The site on ribonuclease 3 from Rickettsia felis posed a problem of mixed chemistry. On this face of the RNase III domain, nonpolar side chains lay among acids, bases and histidines, so an antibody had to cover the greasy surface while giving partners to the polar groups it took away from water.

Target sequence: FEKLEKLLGYSFKNKELLIEALSHPSLRQHHEYKDDKDYERLEFLGDAVLNLVVTEILFKNFANYNEGNLAKIRSYLVCKETICVVGTKLTLKDYIIMTHGEEVAGGRDNPNNIENATEALIAAIYLDSN

Starting antibody Fv: VH: QVQLQESGPGLVKPSETLSLTCTVSGFSISRYELHWVRQAPGKGLEWLGVIYSDGNTYYNTPFTSRLTISVDTSKNQFSLKLSSVTAADTAVYYCARERWRALDHWGQGTLVTVSS VL: EIVLTQSPDFQSVTPKEKVTITCRASQSVNFNLHWYQQKPDQSPKLLIKHAAVLASGIPSRFSGSGSGTDFTLTINSLEAEDAATYYCQQDRNDPATFGQGTKLEIK

Computed backbone of the complex, before any changes:
Amino acid sequence: FEKLEKLLGYSFKNKELLIEALSHPSLRQHHEYKDDKDYERLEFLGDAVLNLVVTEILFKNFANYNEGNLAKIRSYLVCKETICVVGTKLTLKDYIIMTHGEEVAGGRDNPNNIENATEALIAAIYLDSN
Amino acid sequence: QVQLQESGPGLVKPSETLSLTCTVSGFSISRYELHWVRQAPGKGLEWLGVIYSDGNTYYNTPFTSRLTISVDTSKNQFSLKLSSVTAADTAVYYCARERWRALDHWGQGTLVTVSS
Amino acid sequence: EIVLTQSPDFQSVTPKEKVTITCRASQSVNFNLHWYQQKPDQSPKLLIKHAAVLASGIPSRFSGSGSGTDFTLTINSLEAEDAATYYCQQDRNDPATFGQGTKLEIK
């Protein structure tokens, strides 16, 4: 994890959060294990955290912009394409944990998986740093 | 609780087929990747192969012509067959369950001796 | 095929000491590296998963670190029950491979 944490500029106190954020939903195909956590719940939280943080930055740094212009900038900054670019720069496809079946099906190259893991990582950093 | 148990003959003659069954309890065999690993006496662990949850298999290169791994979901069992055995196949054979890419539960192992 | 080379092959250690075992991969496995403990006449037991995460029920004296090609298993205060052979295993590429093992004995 040390290489990824350097790229993030953040070192996790709870490594289980990092593993959860990198864990693809294919791993939860086993209905018998309720304690297994994939990144979907973190992704849900991460979307909200990303929007809040970006909104606050825009509010503070662009005081002369009206709400409509701020909303347009925010929409661009938090869109799936932008998030996927960030996840690609972090080389996240190499760190995502998935089943052998998902890997053979090309899951490491699926941009949706990269985007989802990026949002989950945002949530994991938020929870671990709180 | 998760348990795996290997069973089969402890003695097999050269050139015959080694056949083992792993009986599992505490989980549905159809939901997990399942592995066979062996250990020759006094030696390290050797990975043999895996059966994926979709029924596809992958065998370690030295064994591709001799190894068959299959599953019987109705009995919650999976099996290993290794044909044309020699003394070099004498080992303790383990079945193991993969969860989140790690082998989190192992059977207790069964020694199979190949001797004339 | 990814070759894992452990060091040392064997170590005789005194209780309460810190023990360090290394595993080196022939090519990057990122963090897809697991550690197993095998006590005499027992089956292997998962000790550490994904380089650094303790498996359920494993004492906190065990820890793992590393990524890419270089990995370390550490036992901070060795106990008599830790006499065992330790194996690293990668799952980055098929076929899965194991290191040759490191045997720890208690003086």
């Amino acid at each position: 994890f040390e290489k990824l944490e350097k790229l993030l500029g953040y070192s996790f106190k709870n490594k289980e959060l990092l593993i959860e954020a990198l864990s693809h939903p294919s791993l939860r195909q086993h209905h018998e294990y309720k304690d297994d956590k994939d990144y979907e719940r973190l992704e849900f939280l991460g979307d909200a955290v990303l929007n809040l943080v970006v909104t606050e930055i825009l509010f503070k740094n662009f005081a002369n912009y009206n709400e409509g212009n701020l909303a347009k900038i925010r929409s661009y900054l938090v869109c799936k394409e932008t998030i996927c670019v960030v996840g690609t720069k972090l080389t996240l496809k190499d760190y995502i944990i998935m089943t052998h079946g998902e890997e053979v099906a090309g899951g490491r190259d699926n941009p949706n998986n990269i985007e989802n893991a990026t949002e989950a990582l945002i949530a994991a950093i938020y929870l671990d740093s709180n | 609780q998760v348990q795996l148990q290997e069973s089969g003959p402890g003695l097999v003659k050269p050139s015959e087929t080694l056949s083992l069954t792993c009986t599992v309890s505490g989980f549905s065999i159809s939901r997990y990747e399942l592995h066979w690993v062996r250990q020759a006496p006094g030696k390290g662990l050797e990975w043999l192969g895996v059966i994926y949850s979709d029924g596809n298999t992958y065998y370690n290169t030295p064994f591709t012509s001799r190894l068959t791994i299959s599953v019987d979901t109705s009995k919650n069992q999976f099996s290993l067959k290794l044909s044309s055995v020699t003394a070099a196949d004498t080992a303790v054979y383990y079945c193991a369950r993969e969860r989140w890419r790690a082998l989190d539960h192992w059977g207790q192992g069964t020694l199979v001796t190949v001797s004339s | 095929e990814i070759v894992l080379t452990q060091s040392p092959d064997f170590q005789s250690v005194t209780p309460k000491e810190k023990v360090t075992i290394t595993c080196r991969a022939s090519q990057s496995v990122n963090f897809n590296l697991h550690w197993y403990q095998q006590k005499p006449d027992q089956s292997p037991k998962l000790l550490i998963k994904h380089a650094a995460v303790l498996a359920s029920g494993i004492p906190s004296r065990f820890s793992g670190s590393g990524s890419g090609t270089d990995f370390t298993l550490t036992i901070n205060s060795l106990e008599a029950e830790d006499a065992a052979t330790y194996y690293c295993q990668q799952d980055r590429n098929d076929p899965a491979t194991f290191g040759q093992g490191t045997k720890l004995e208690i003086k």

All structures and binding outcomes here were predicted from computed models, not measured. Antibody residues carry the prefix VH or VL and are numbered sequentially along each chain; residues without a prefix belong to the target.

In the starting model, the third VH loop reached from target L27 and D36 to H100 and E103, while the VL loops met F1, I19, D94, Y95 and I97. Each mutant was built from and compared with the best design so far, called the reference.

With R to Y at VH position 99 and L to H at VL position 54 in place, predicted binding was about the same as for the reference. The arginine had packed against target Y33 and formed a salt bridge with D36. Tyrosine kept these neighbours and hydrogen-bonded to D36, which may have compensated for the lost charge. VL position 54 made no lasting contact in either form, and neither mutation was kept.

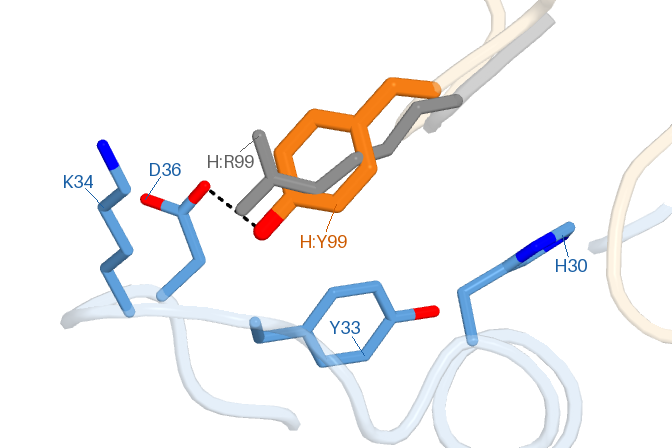
R to Y at VH position 99, with the old side chain gray, the new one orange, and target H30, Y33, K34 and D36 blue. Throughout, dashed lines are the polar contacts of just the one model drawn; the description keeps to bonds found in a majority of the models.

Introduced into the reference, D to L at VL position 94 produced no net change in predicted binding. Aspartate had only grazed target H100, whereas leucine packed against it, and VH E33 came to rest on T99. The added packing brought no evident benefit in this background, and the reference stood.

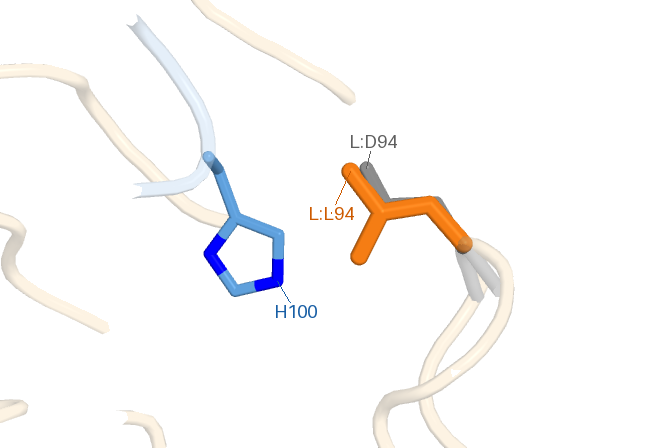
D to L at VL position 94, beside target H100.

Relative to the reference, N to T at VL position 30 together with V to I at VL position 53 made the predicted interaction stronger. Threonine exchanged a hydrogen bond to the backbone of target D94 for packing against D94 and Y95. Isoleucine, one carbon larger than valine, kept I19 and also reached K15 and E16. Broader packing probably explained the gain, although neither mutation could be credited alone. This mutant became the reference.

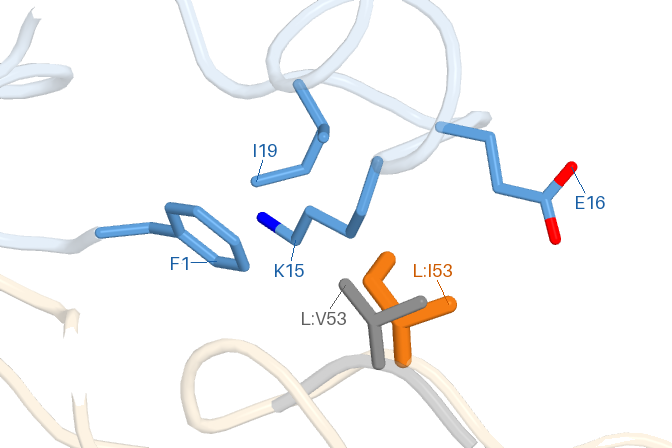
V to I at VL position 53, with target F1, K15, E16 and I19.

With R to S at VH position 99 and W to I at VH position 100 in place, modelled binding was weaker than for the reference. Serine hydrogen-bonded to target E32 but gave up the salt bridge to D36. The tryptophan had spread across a surface that included S23, L27, D36 and K37, and of these isoleucine kept only L27, meeting H30 and Y33 as the antibody shifted. The smaller side chains apparently could not fill the same space, and the pair was dropped.

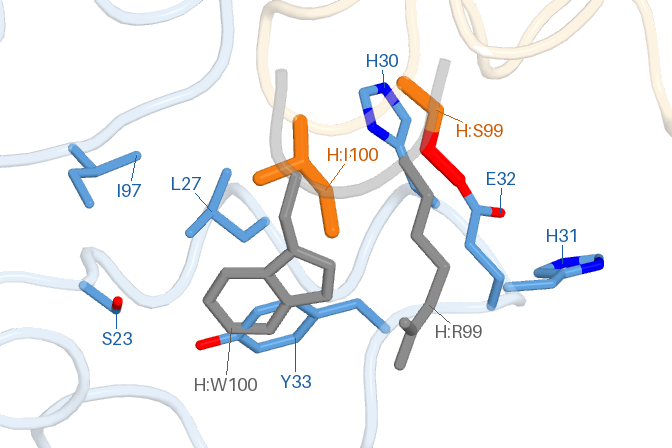
R to S at VH position 99 and W to I at VH position 100, with target S23, L27, H30, E32 and Y33.

Introduced into the reference, N to I at VL position 32 produced a slight gain in predicted binding. Asparagine had scarcely reached target I97 and R108, while isoleucine packed against I97, plausibly a better match for that nonpolar side chain. Elsewhere, VH E33 and VH E98 gained hydrogen bonds to H100, though VH W100 lost its bond to D36. The mutation was carried forward.

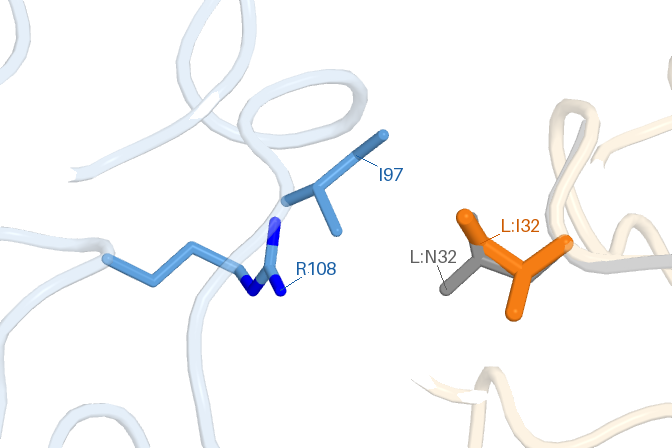
N to I at VL position 32, with target I97 and R108.

Relative to the reference, R to S at VH position 99 alone made the computed interaction slightly weaker. The salt bridge to target D36 disappeared, and the short serine merely brushed H30 and E32, so arginine was retained. The mild penalty suggested that replacing VH W100 had contributed to the earlier double mutant's loss, although the backgrounds differed.

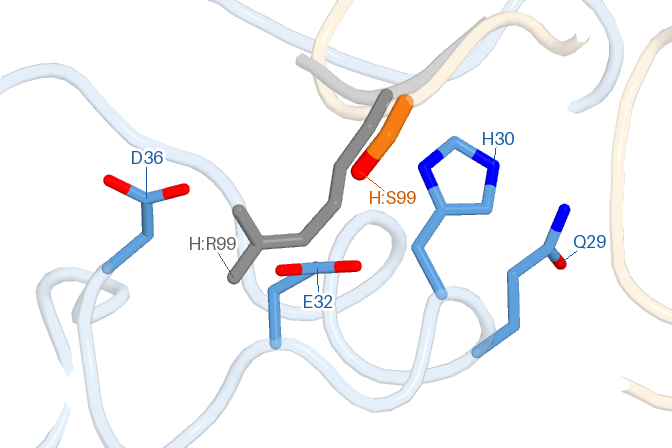
R to S at VH position 99, with target Q29, H30, E32 and D36.

With Y to L at VH position 52 in place, predicted binding matched that of the reference fairly closely. Tyrosine had lain against target H100 and V104, and leucine kept only H100. An aliphatic side chain thus seemed adequate here, but it offered no advantage and was not adopted.

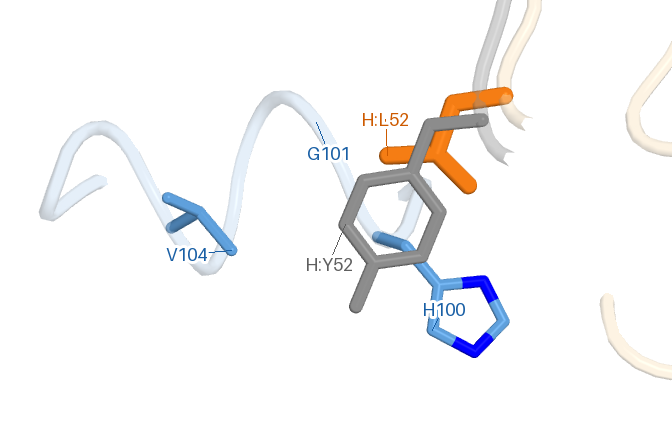
Y to L at VH position 52, with target H100, G101 and V104.

Introduced into the reference, F to M at VL position 31 produced no net change in modelled binding. The phenyl ring had occupied a hydrophobic patch formed by target F1, I19, L22, Y95 and I97. Methionine, flexible and also nonpolar, reached all but L22, which probably made it a fair substitute. Phenylalanine stayed.

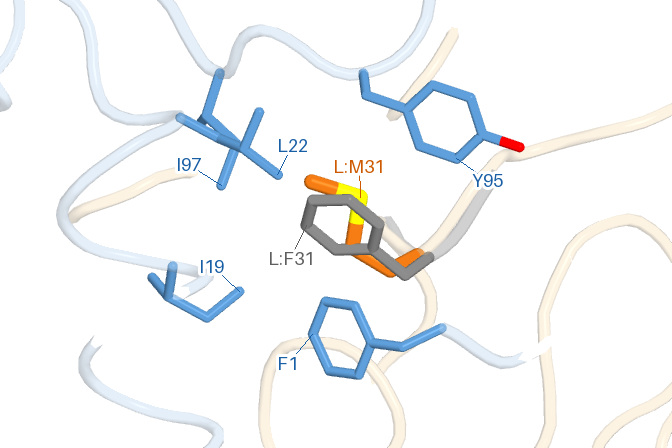
F to M at VL position 31, among target F1, I19, L22, Y95 and I97.

Relative to the reference, W to Y at VH position 100 together with D to L at VL position 91 made the predicted interaction weaker. Tyrosine kept target L27 and D36 and added K37, but lost S23. Leucine forfeited the aspartate's hydrogen bond to H100 and found no stable contact, while VH E33 and VH E98 also lost their bonds to that histidine. Either mutation could have been responsible, and both were discarded.

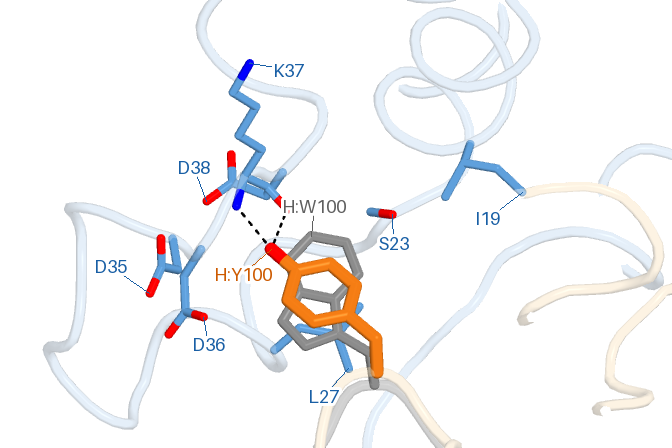
W to Y at VH position 100, with target S23, L27, D36 and K37.

With D to L at VL position 94 in place, now in the updated background, predicted binding was stronger than for the reference. Here the aspartate had hydrogen-bonded to target H100. Leucine packed against the histidine instead, while VH E33 gained a hydrogen bond to it and VH Y32 engaged E32. The same mutation had been neutral earlier, so its value apparently depended on the VL changes made in between. This mutant became the reference.

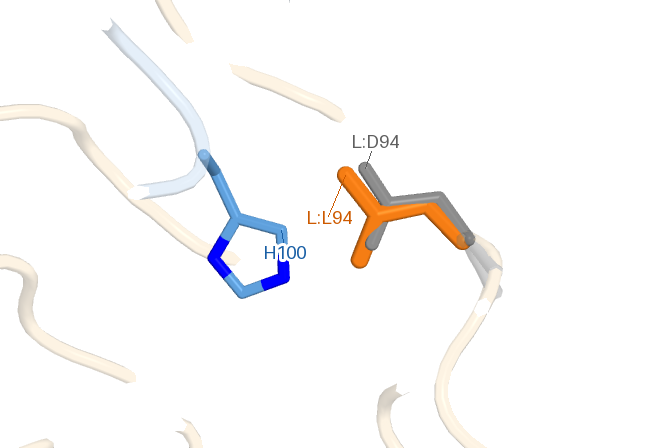
D to L at VL position 94, with target H100.

Introduced into the reference, Y to R at VH position 32 produced a loss in predicted binding. Tyrosine had packed against target H30 and E32 and hydrogen-bonded to E32. Arginine turned to D36 and the backbone of L27, while VH R97 and VH R99 lost contacts with Y33. Its new salt bridge seemingly did not repay what was given up along this target loop, and tyrosine was kept.

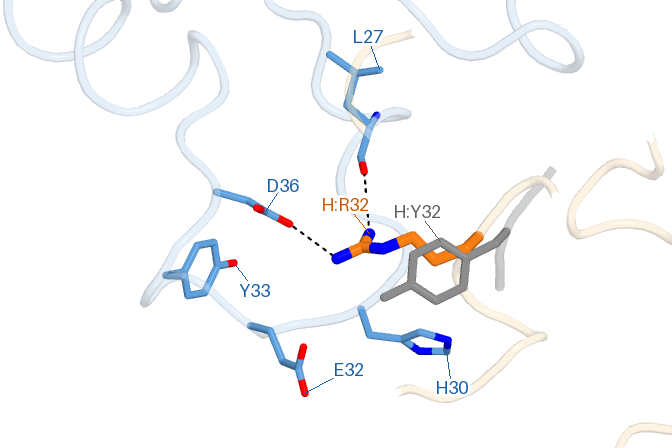
Y to R at VH position 32, with target L27, H30, E32, Y33 and D36.

Relative to the current reference, Y to L at VH position 52 made the modelled interaction neither stronger nor weaker. Leucine held target H100 but released G101 and V104. VH Y58 took up contact with V104, perhaps offsetting the smaller side chain. The reference was unchanged.

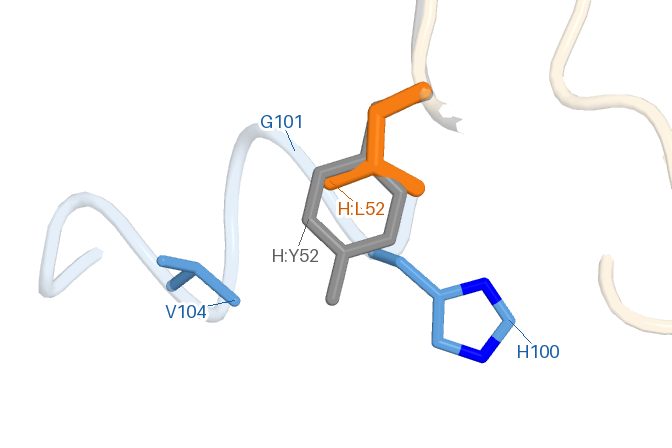
Y to L at VH position 52, beside target H100, G101 and V104.

With R to I at VH position 101 in place, predicted binding was far weaker than for the reference. Arginine had hydrogen-bonded to the backbone of target M98, lain against H100 and formed a salt bridge with E103, despite the nearby positive charge of R108. Isoleucine could supply no such polar bonds, a likely cause of the loss. The mutant complex could not be modelled reliably, however, so its contacts remained unknown, and it was set aside.

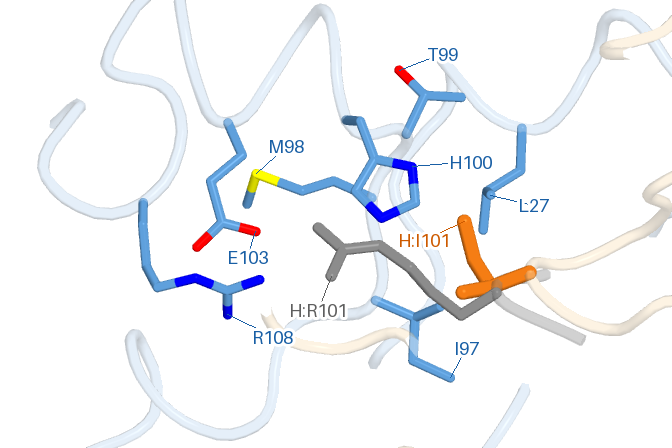
R to I at VH position 101, with target M98, H100, E103 and R108.

Introduced into the reference, E to W at VH position 33 produced a loss in computed binding. Glutamate had touched target T99 and hydrogen-bonded to the H100 side chain and the backbone of H100 and G101. Tryptophan only packed against H100, and VH Y52 lost contact with H100 and G101. The bulky ring probably disrupted a closely fitted polar arrangement, and glutamate remained.

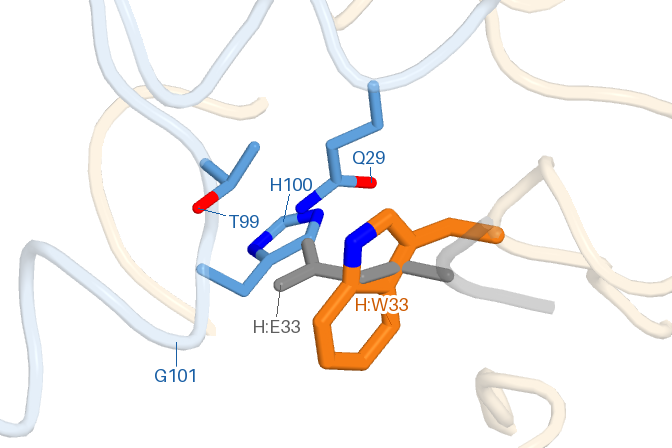
E to W at VH position 33, with target Q29, T99, H100 and G101.

Relative to the reference, I to L at VL position 32 left the predicted interaction about as strong as before. Leucine, branched farther from the backbone, made only glancing contact with target I97, where isoleucine had packed. Gains elsewhere, including a salt bridge from VH R31 to E32, may have balanced the looser fit. Isoleucine was retained.

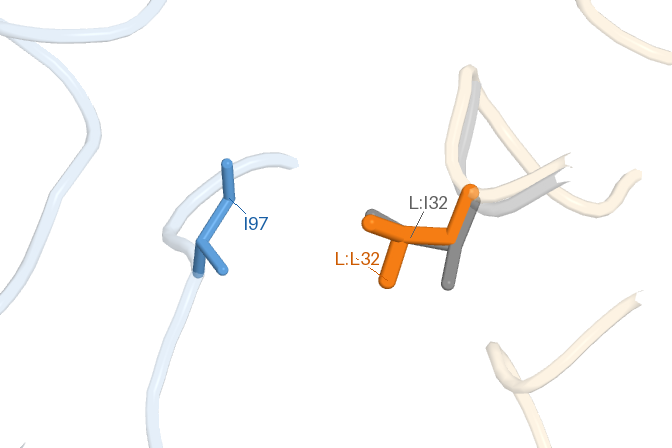
I to L at VL position 32, beside target I97.

With R to F at VL position 92 in place, modelled binding was weaker than for the reference. Arginine had formed salt bridges with target D94 and E103 and hydrogen-bonded to the backbone of D94, whereas phenylalanine simply rested against D94. Pairing with these acids appeared to be worth more than relieving any repulsion from R108, and the mutation was rejected.

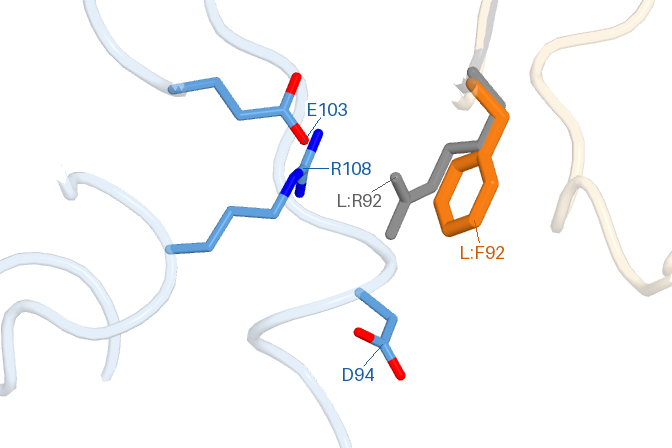
R to F at VL position 92, with target D94, E103 and R108.

Introduced into the reference, H to V at VL position 50 produced no net change in predicted binding. Histidine had packed against target I19, while the smaller valine only skimmed F1, I19 and I97. The nearby VL I53 regained contact with I19, possibly covering the gap. The reference again stood.

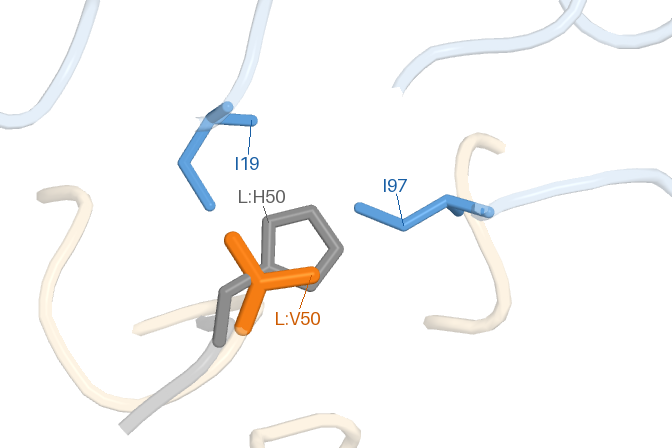
H to V at VL position 50, with target I19 and I97.

Relative to the reference, R to L at VH position 101 made the predicted interaction far weaker. Leucine packed against target I97 but abandoned M98, H100 and E103, and VH E33 lost its hydrogen bonds to H100. Together with the isoleucine result, this suggested that nonpolar bulk could not replace arginine's reach, charge and hydrogen bonding. The mutation was not kept.

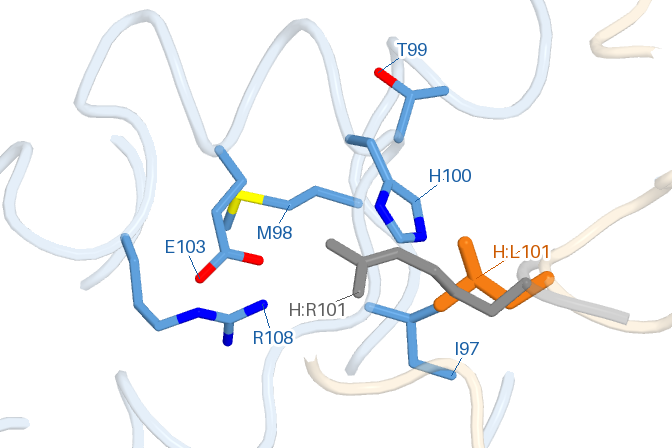
R to L at VH position 101, with target I97, M98, H100, E103 and R108.

The best design overall therefore kept the starting VH and carried four VL mutations: N to T at position 30, N to I at position 32, V to I at position 53 and D to L at position 94. Its predicted binding was far stronger than that of the start, and its interface was modelled with moderate confidence.

Final sequence: VH: QVQLQESGPGLVKPSETLSLTCTVSGFSISRYELHWVRQAPGKGLEWLGVIYSDGNTYYNTPFTSRLTISVDTSKNQFSLKLSSVTAADTAVYYCARERWRALDHWGQGTLVTVSS VL: EIVLTQSPDFQSVTPKEKVTITCRASQSVTFILHWYQQKPDQSPKLLIKHAAILASGIPSRFSGSGSGTDFTLTINSLEAEDAATYYCQQDRNLPATFGQGTKLEIK

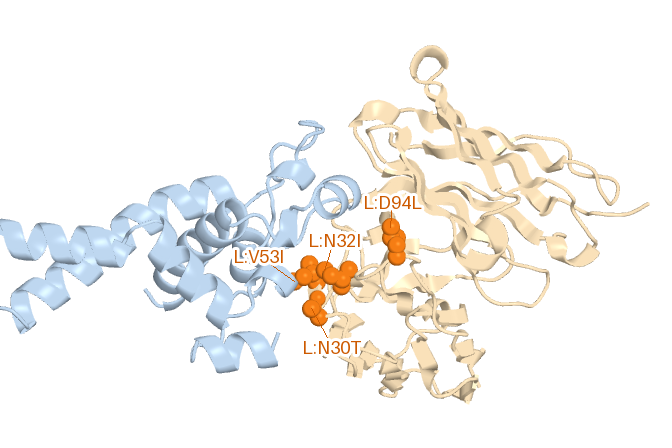
The final complex, with the target pale blue, the antibody pale orange and the side chains that differ from the start as orange spheres.

The predictions favored a binder that met the target's polar groups with polar side chains. The clearest preference was for arginine at VH position 101, facing E103 and the M98 backbone, followed by arginine at VL position 92 against target D94 and E103, and glutamate at VH position 33 against H100 and G101. Along the target stretch from S23 to D36, they favored tyrosine at VH position 32, a side chain able to bond to D36 at VH position 99, and probably tryptophan at VH position 100, although that residue, like VL D91, was never changed alone.

Around these anchors, the predictions favored added packing from VL: isoleucine at position 32 against target I97, the pairing of threonine at position 30 with isoleucine at position 53, and, once those were present, leucine at position 94 against H100. VL position 31 accepted either phenylalanine or methionine on the hydrophobic patch, and VH position 52 and VL position 50 tolerated smaller nonpolar residues. The changes to avoid were hydrophobic replacements for the charged residues facing target D94, H100 and E103, smaller side chains at VH positions 99 and 100 together, and arginine in place of the well-packed VH Y32.